Student: The target is adenylate kinase from an unclassified member of candidate division Zixibacteria: MKLILIGPPGSGKGTQARLLSKKLKIPHISTGDILREVVKNKTQLGQEAQAYMEKGELVPDNVIIEIIKERVSRPDCEKGYIFDGFPRTLTQAQMLDKIFKEKNKELDLVIQFKISDESLTKRLSGRLICSKCGADYNLYFKPPRVGDICDRCGGKLLPRQDDKKNVVINRLKVFKNQTKPLVNYYQKQAKIKDIDADKKSENLNQELLQLIDAEVNPNGLPEKQSFPAESAEE

The starting minibinder is: EEEEEDEDEDEELDEEEEEELREQIRRYFSGEMDEDDFALVVVELLNRRGKSDELIFQVDEQIEEFEDPGQLFRFLLRVLR

Predicted starting complex, target first:
């Protein structure tokens, strides 16, 4: 099973990638983890990547793709893998498809985490700070034990300033604009499925597992109409 | 004598801004600031400096790849040029 996850920061993509990796027993491949590994192991590609990073430069696509190619050739990738944060561009997606063709493999599924601007803004604006000691909380990821009371000092928790709303909105807009060609590329291949990332993590994981099971084992359930309804596009 | 230097163009961080960035990076690596909070700091800084959406996206996607505070600081300073 070869999966690609696409979703903005705060959509739960990374959490779901880790959960899927555990349940499916296939590697979670993130660009960051691979870069750290090849640098640590002092491979020729790792030394090349490190040189760019030490200069304060982004690692070029051709270096990234060679690192990916080596990573997916390892024995632990025999049953599949989950890409998270790669590909990020149309060029990278095309380079990845070339790797699949060379290995006589196919990408199985691209999962797009759809989250509304309102939902993402609400999750990120759910941040709280203790008025007394400055401790940070988040209603979704790091909630206080009791309402608006700080776990550390008993001080009152206040919402963080609204000045981050514009940054959150801009960050999401940048993500959507930069990933649109990538999404269109996979849509034309009929490889992409949308998932409603507004759901809670447990419900989201269950829906993901159902999507993956339907793709791997289309005859495993009583024949249902497999025709998907109209999907809303971004 | 014309304006010799356009420091107000936000071409580089001044000393106070650099110190603030070092503190935010320190908080991030110590765990006092989570990944999302730090990412918003970086995105806001790049946006205020007029960096392109493409660059902001690439940086946002790669912030967590740095294991060393000094490497991340130098990276961000270079991006801001």
């Amino acid at each position: 099973m070869k999966l690609i996850l696409i979703g903005p920061p705060g959509s739960g993509k990374g959490t779901q990638a880790r959960l899927l990796s555990k349940k499916l027993k296939i590697p979670h491949i993130s660009t960051g983890d691979i870069l750290r590994e090849v640098v640590k192991n002092k491979t020729q590609l790792g030394q090349e990547a490190q040189a760019y990073m030490e200069k304060g430069e982004l690692v070029p696509d051709n270096v990234i793709i060679e690192i990916i190619k080596e990573r997916v050739s390892r024995p632990d990738c025999e049953k599949g893998y989950i890409f998270d944060g790669f590909p990020r561009t149309l060029t990278q997606a095309q380079m990845l498809d070339k790797i699949f063709k060379e290995k006589n493999k196919e990408l199985d599924l691209v999962i797009q985490f759809k989250i509304s601007d309102e939902s993402l803004t609400k999750r990120l604006s759910g941040r709280l700070i203790c008025s007394k000691c400055g401790a940070d909380y988040n209603l979704y990821f790091k909630p206080p034990r009791v309402g608006d009371i700080c776990d550390r000092c008993g001080g009152k928790l206040l919402p963080r300033q609204d000045d981050k709303k514009n940054v959150v909105i801009n960050r999401l807009k940048v993500f959507k604009n930069q990933t649109k060609p990538l999404v269109n590329y996979y849509q034309k291949q009929a490889k992409i499925k949308d998932i409603d990332a507004d759901k809670k993590s447990e419900n989201l994981n269950q829906e993901l597992l159902q999507l993956i099971d339907a793709e791997v084992n289309p005859n495993g359930l009583p024949e249902k109409q497999s025709f998907p309804a109209e999907s809303a596009e971004e | 004598e014309e304006e010799e230097e356009d420091e107000d163009e936000d071409e580089e961080l001044d000393e106070e801004e650099e110190e603030e960035l070092r503190e935010q990076i320190r908080r991030y690596f110590s765990g006092e600031m989570d990944e999302d909070d730090f990412a918003l700091v970086v995105v806001e800084l790049l946006n205020r400096r007029g960096k392109s959406d493409e660059l902001i996206f690439q940086v946002d996607e790669q912030i967590e790849e740095f294991e060393d505070p000094g490497q991340l600081f130098r990276f961000l300073l270079r991006v801001l040029r």

Tutor: All structures and outcomes here are unverified predictions from a model, not measurements.

Student: Does N to F at binder position 47 weaken or strengthen the association?

Tutor: The prediction is that it weakens it. N47, on helix 2, only grazes the target's N170, and the mutant has no reliable placement. A rigid aromatic ring may fit poorly here.

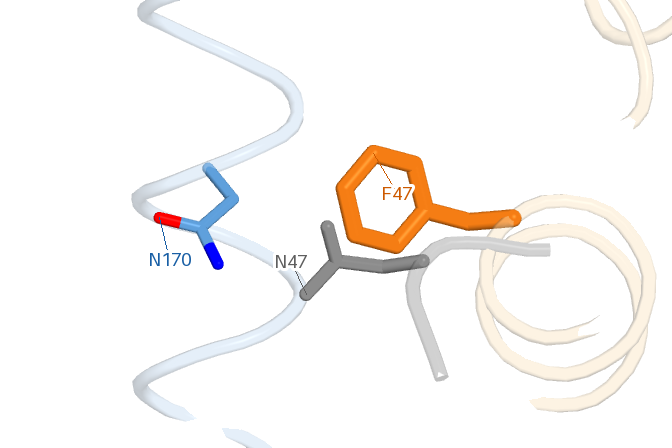
N to F at position 47 near target N170, with the old side chain gray, the new one orange and target residues blue. These views use one predicted model apiece and draw its polar contacts as dashes; the description keeps to bonds found in a majority of the models.

Student: Is binding gained or reduced with R to E at position 27?

Tutor: Reduced, in the model, and the complex becomes uncertain. R27, on helix 1, has no consistent target contact, so contacts don't explain this.

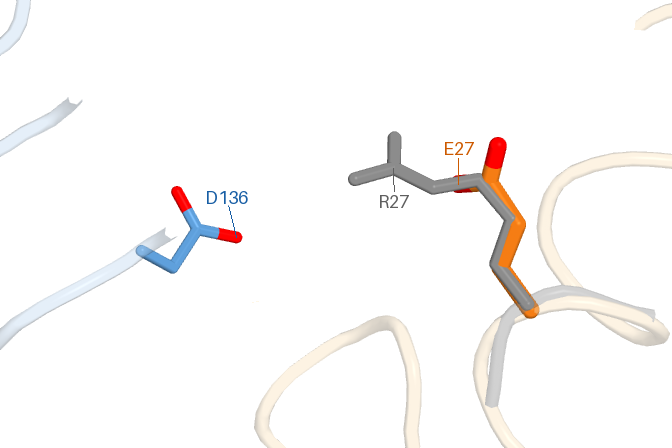
R to E at position 27 near target D136, overlaid on the earlier pose.

Student: I'm considering ordering A to T at position 39. Does it bind better or worse than the current lead?

Tutor: Worse, by prediction. A39, on helix 2, brushes the target's R171, and the mutant finds no convincing pose. Threonine is larger and less suited to helices, either of which could matter.

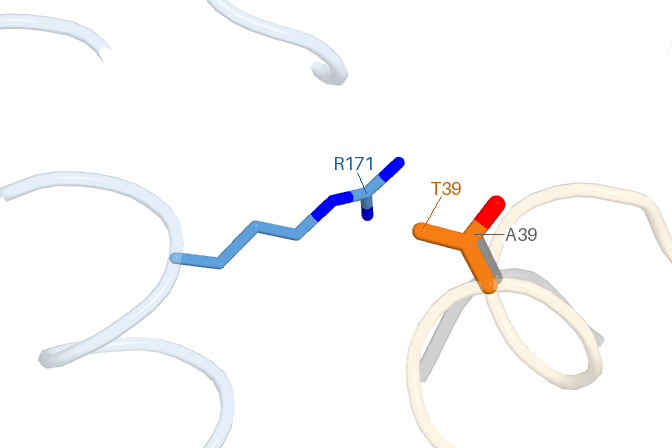
A to T at position 39 near target R171, overlaid on the earlier pose.

Student: Would F to W at position 75 strengthen the grip?

Tutor: No, predicted binding stays roughly level. F75, on helix 4, rests against the target's G56 and L58. Tryptophan keeps G56, trades L58 for M53 and hydrogen-bonds to E57's backbone. The binder shifts, bringing its F66 against M53, but the exchange seems even, so phenylalanine stays.

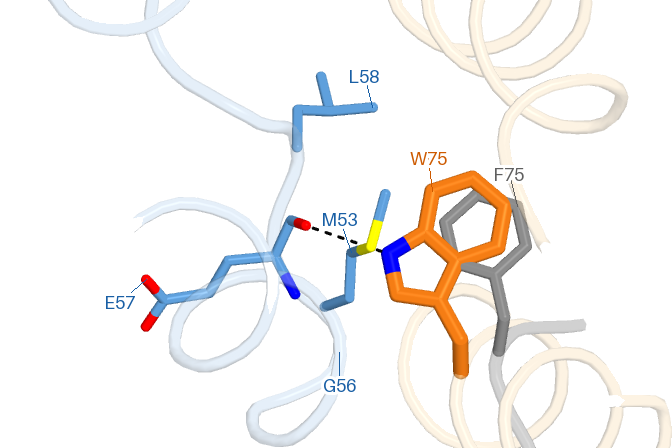
F to W at position 75, with target M53, G56, E57 and L58.

Student: Does E to P at position 61, with F to I at position 75, outperform the current lead?

Tutor: No, it is expected to underperform, with no dependable pose. E61, on helix 3, lies against the target's R88. Proline could disrupt that helix, while isoleucine lacks F75's broad ring; either could be responsible.

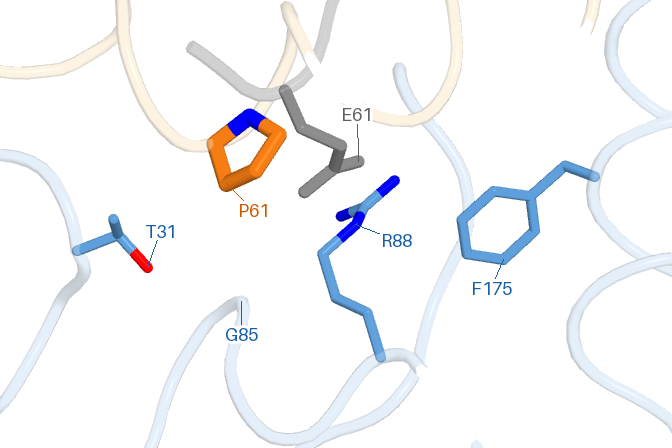
E to P at position 61, with target T31, G85, R88 and F175.

Student: Would F to N at position 57, with D to G at position 60, hurt the grip?

Tutor: Yes, modelled binding weakens and the placement becomes unclear. On helix 3, F57 nestles against the target's F175, Q178 and T179, while D60 forms a salt bridge with its R171. The mutant gives up both ring and charge, so their costs can't be separated.

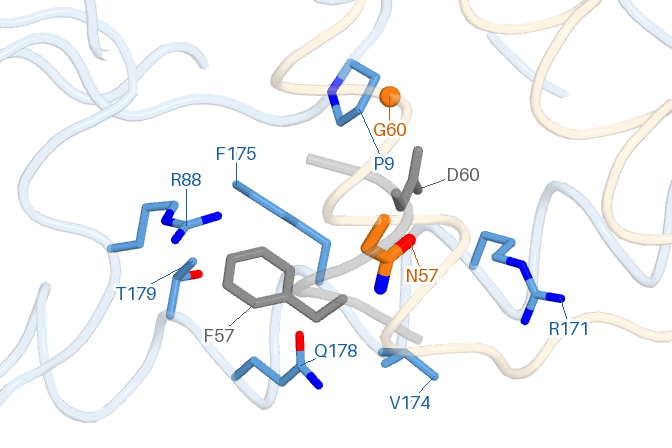
F to N at position 57 and D to G at position 60, with target R171, F175, Q178 and T179.

Student: Does E to L at position 44 weaken or strengthen the association?

Tutor: It is predicted to weaken it. E44, on helix 2, touches the target's V167. Leucine looks a natural partner for valine, yet no trustworthy pose emerges, so perhaps glutamate's charge matters.

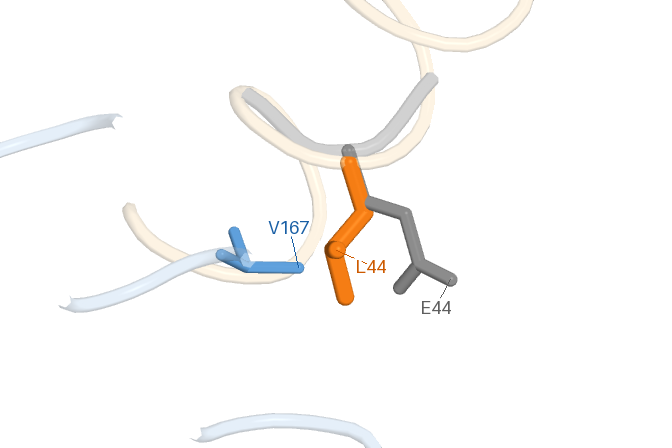
E to L at position 44 near target V167, overlaid on the earlier pose.

Student: Is binding gained or reduced with D to A at position 37 plus N to M at position 47?

Tutor: Gained, by a large computed margin, making this the current lead. Both sit on helix 2. D37 forms salt bridges with the target's R127 and R160 but lies near its negative D136; alanine drops both attraction and repulsion, just skimming R127. M47 settles against the target's V167 and N170, perhaps flexing where phenylalanine cannot. The binder also shifts, and its F66 meets the target's M53. Neither mutation can take sole credit.

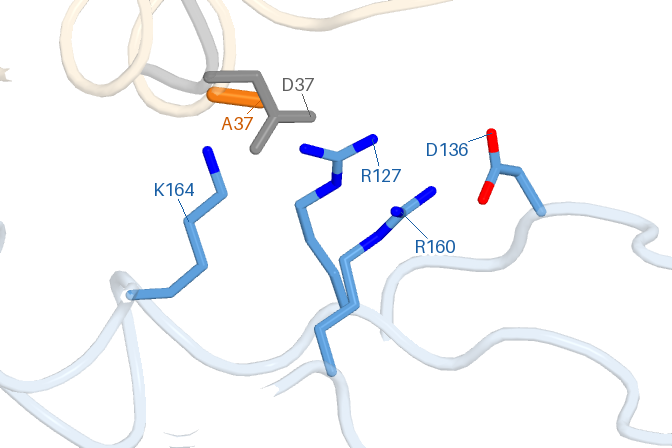
D to A at position 37, with target R127, D136, R160 and K164.

Student: Does Q to E at position 58 bind better or worse than the current lead?

Tutor: Worse; predicted binding drops. Both side chains lie against the target's L58 from helix 3, and a charge may be less comfortable beside that nonpolar residue. The loss comes despite a new hydrogen bond from binder R27 to the backbone of target G134.

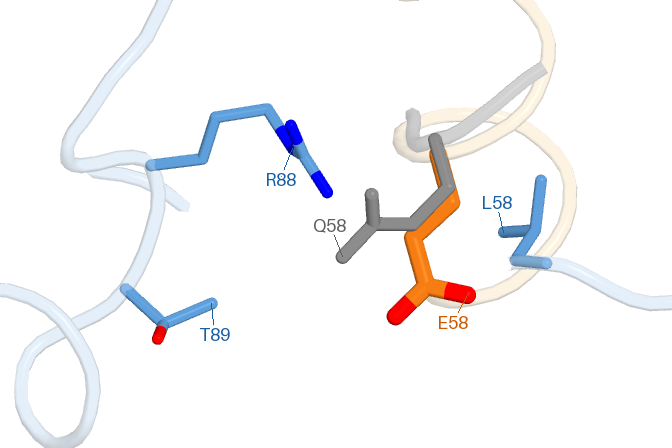
Q to E at position 58, with target L58, R88 and T89.

Student: Would R to Y at position 81 strengthen the grip?

Tutor: No, the modelled grip weakens. Neither residue at the binder's tail end steadily touches the target, so contacts offer no explanation.

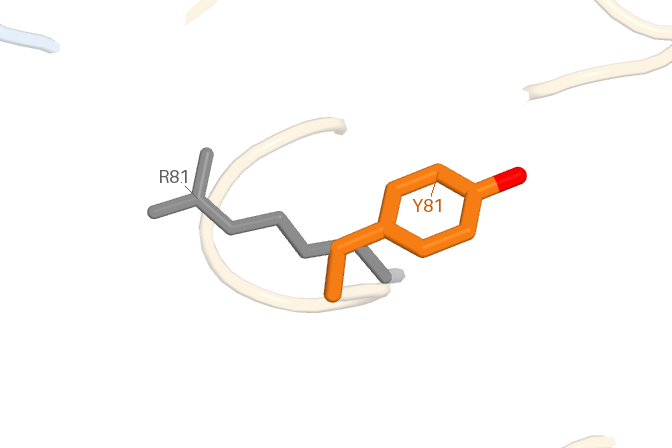
R to Y at position 81, with the old binder overlaid on the new pose and no target residue close enough to draw.

Student: Does E to D at position 44, with R to D at position 78, outperform the current lead?

Tutor: No, it is predicted to underperform. E44 now has a salt bridge to the target's K164, which the shorter aspartate loses while still touching V167. R78, on helix 4, hydrogen-bonds to the backbone of target E54 and lies along K55 and G56; aspartate hardly reaches them. Lost reach at either position could explain it.

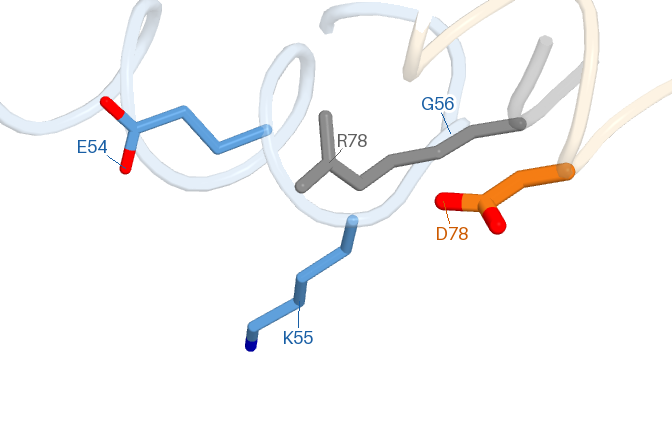
R to D at position 78, with target E54, K55 and G56.

Student: Would E to N at position 44, with F to I at position 66, hurt the grip?

Tutor: Yes, predicted binding falls sharply, with no credible pose. Asparagine lacks the charge to pair with the target's K164, and isoleucine removes the loop's aromatic ring from the target's M53. Both plausibly contribute.

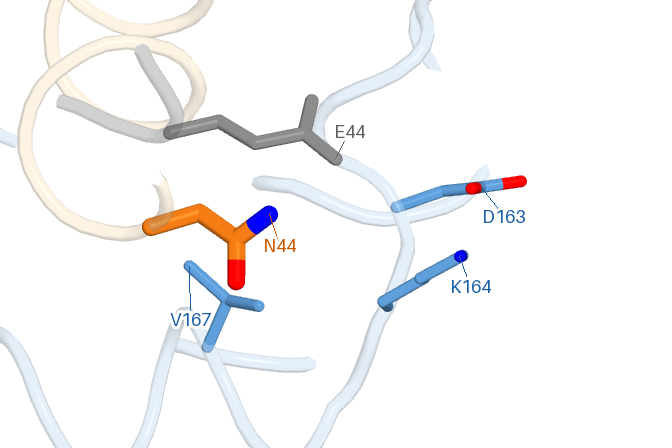
E to N at position 44, with target D163, K164 and V167.

Student: Does D to Y at position 34, with Q to E at position 58, weaken or strengthen the association?

Tutor: Neither, in the model, so the current lead stays. Loop residue D34 has no stable contact in that design, whereas tyrosine spreads across the target's D136, Y137, N138, F141 and K142. Nearby hydrogen bonds form, but binder D36 and L40 lose contact with target L124 and V167, respectively. E58 still touches the target's L58; since that mutation fares worse alone, tyrosine may be compensating.

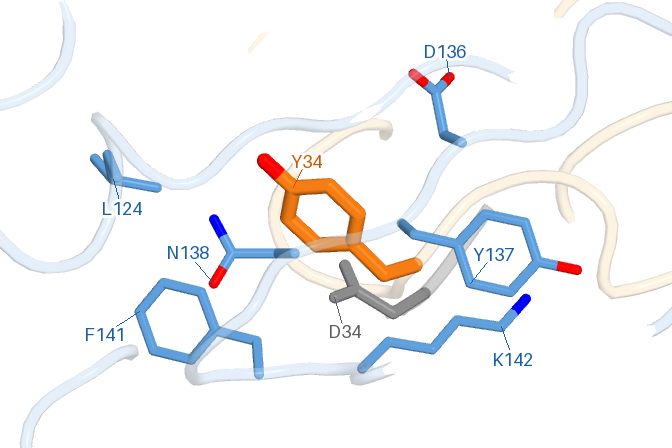
D to Y at position 34, with target D136, Y137, N138, F141 and K142.

Student: Is binding gained or reduced with E to Y at position 65?

Tutor: Gained, by prediction, and this becomes the current lead. E65, on helix 3, touches only the target's G32. Tyrosine reaches T31, G32, L35 and V59, a largely nonpolar patch that probably suits a ring better than a charge. Binder F57 also gains a backbone hydrogen bond to target R88, binder E61 a salt bridge to it, and binder Q62 a contact with target L58.

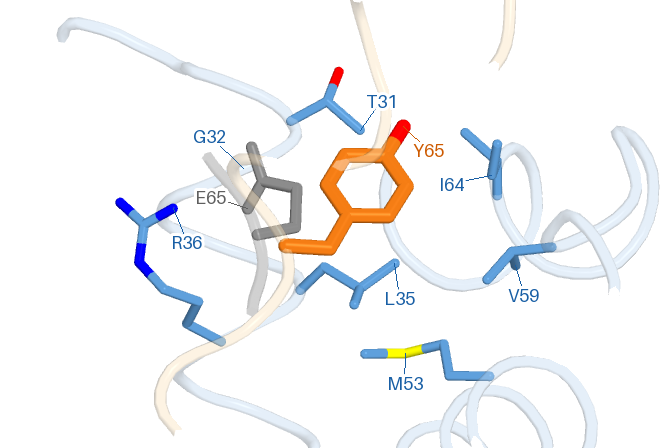
E to Y at position 65, with target T31, G32, L35 and V59 and the old binder overlaid on the new pose.

Student: Should I expect better or worse binding from A to M at position 39 with F to R at position 57?

Tutor: Much worse, computationally, with no secure placement. Methionine adds bulk where A39 skims the target's R171. Arginine replaces a ring lying against the target's V174 and F175 and brings positive charge near its R88. Either could be at fault.

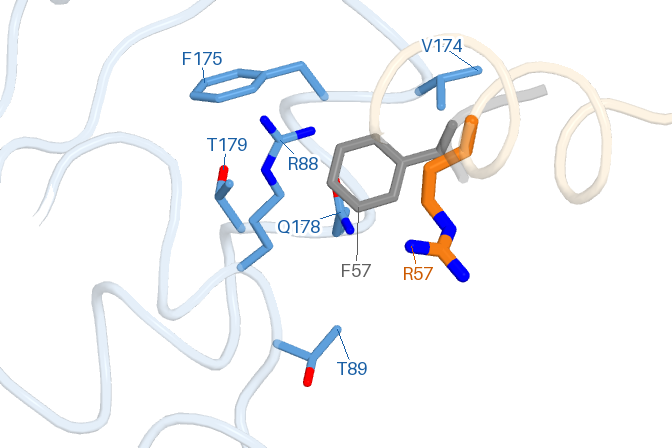
F to R at position 57, with target R88, V174, F175, Q178 and T179.

Student: Would E to N at position 61, with Q to L at position 71, strengthen the grip?

Tutor: Yes, predicted binding strengthens, making this the current lead. N61 replaces the salt bridge to the target's R88 with a hydrogen bond, while binder F57 loses touch with R88. On helix 4, Q71 only brushes target Q50 and E54, but leucine sits against M53 and E54. Binder R74, F75 and V79 gain contacts with target E54, M53 and G56, respectively. A snugger helix 4 may be the reason, though neither mutation is tested alone.

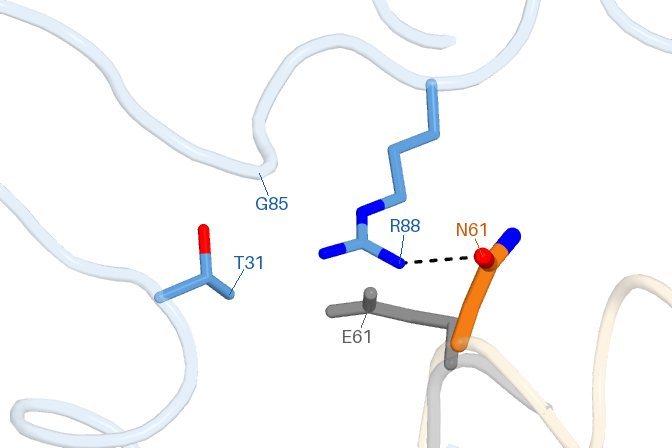
E to N at position 61, with target T31, G85 and R88.

Student: Does E to F at position 32, with R to P at position 74, outperform the current lead?

Tutor: No, they are expected to perform alike. Loop residue E32 has a backbone hydrogen bond to target K142 and a salt bridge to R152. Phenylalanine instead lies against C133, A135 and R152 and bonds backbone to backbone with D136. Proline removes R74's salt bridge to target E54, while binder L71 and F75 leave target M53 and N61 loses its hydrogen bond to R88. Gains and losses may cancel, and neither mutation is kept.

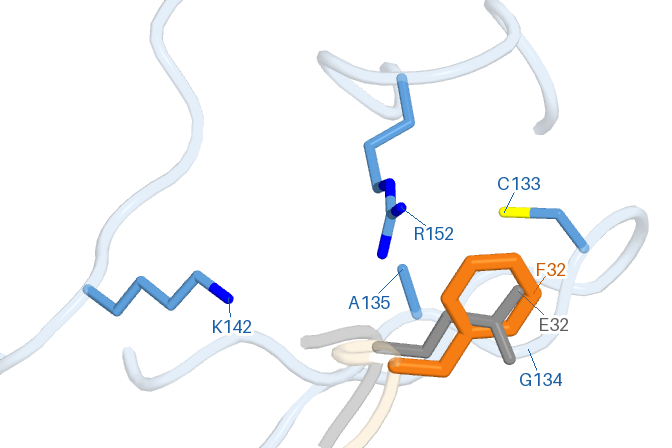
E to F at position 32, with target C133, G134, A135, K142 and R152.

Student: Which design is best overall?

Tutor: The current lead, carrying A37, M47, N61, Y65 and L71, has a confidently modelled interface and far better predicted binding than the start: EEEEEDEDEDEELDEEEEEELREQIRRYFSGEMDEDAFALVVVELLMRRGKSDELIFQVDNQIEYFEDPGLLFRFLLRVLR

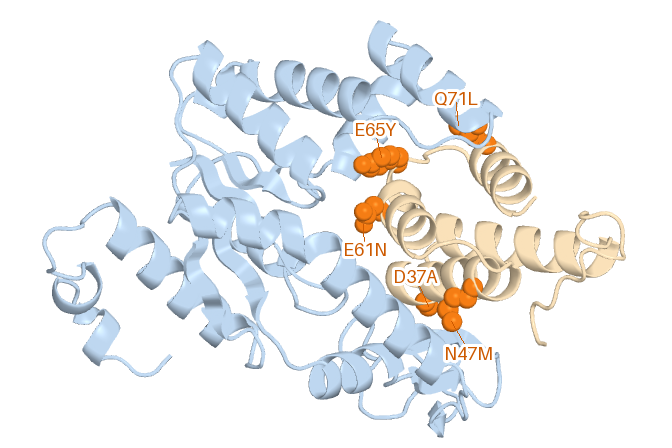
The final complex, with the target pale blue, the binder pale orange and side chains that differ from the start as orange spheres.

Student: What does this target want from a binder?

Tutor: The predictions favor aromatic rings on its nonpolar patches: binder Y65 against target T31, G32 and L35, F57 against V174 and F175, and F66 and F75 against M53, where L71 also sits. Tryptophan is tolerated at 75. Along helix 2, they favor nonpolar L40, V43 and M47 around the target's V167, with small alanines at 37 and 39.

Charged partners surround these patches: binder E44 pairs with target K164, D36 and D60 with R171, and R74 with E54, while the long R78 reaches E54's backbone. Neutral, polar side chains suit 58 and 61.

The predictions argue against phenylalanine at 47, threonine at 39, leucine at 44 and glutamate at 27 or 58, and against tyrosine at 81. Less certainly, since these mutations come in pairs, they discourage removing the rings at 57 and 66, shortening 44 or 78, and putting proline at 61.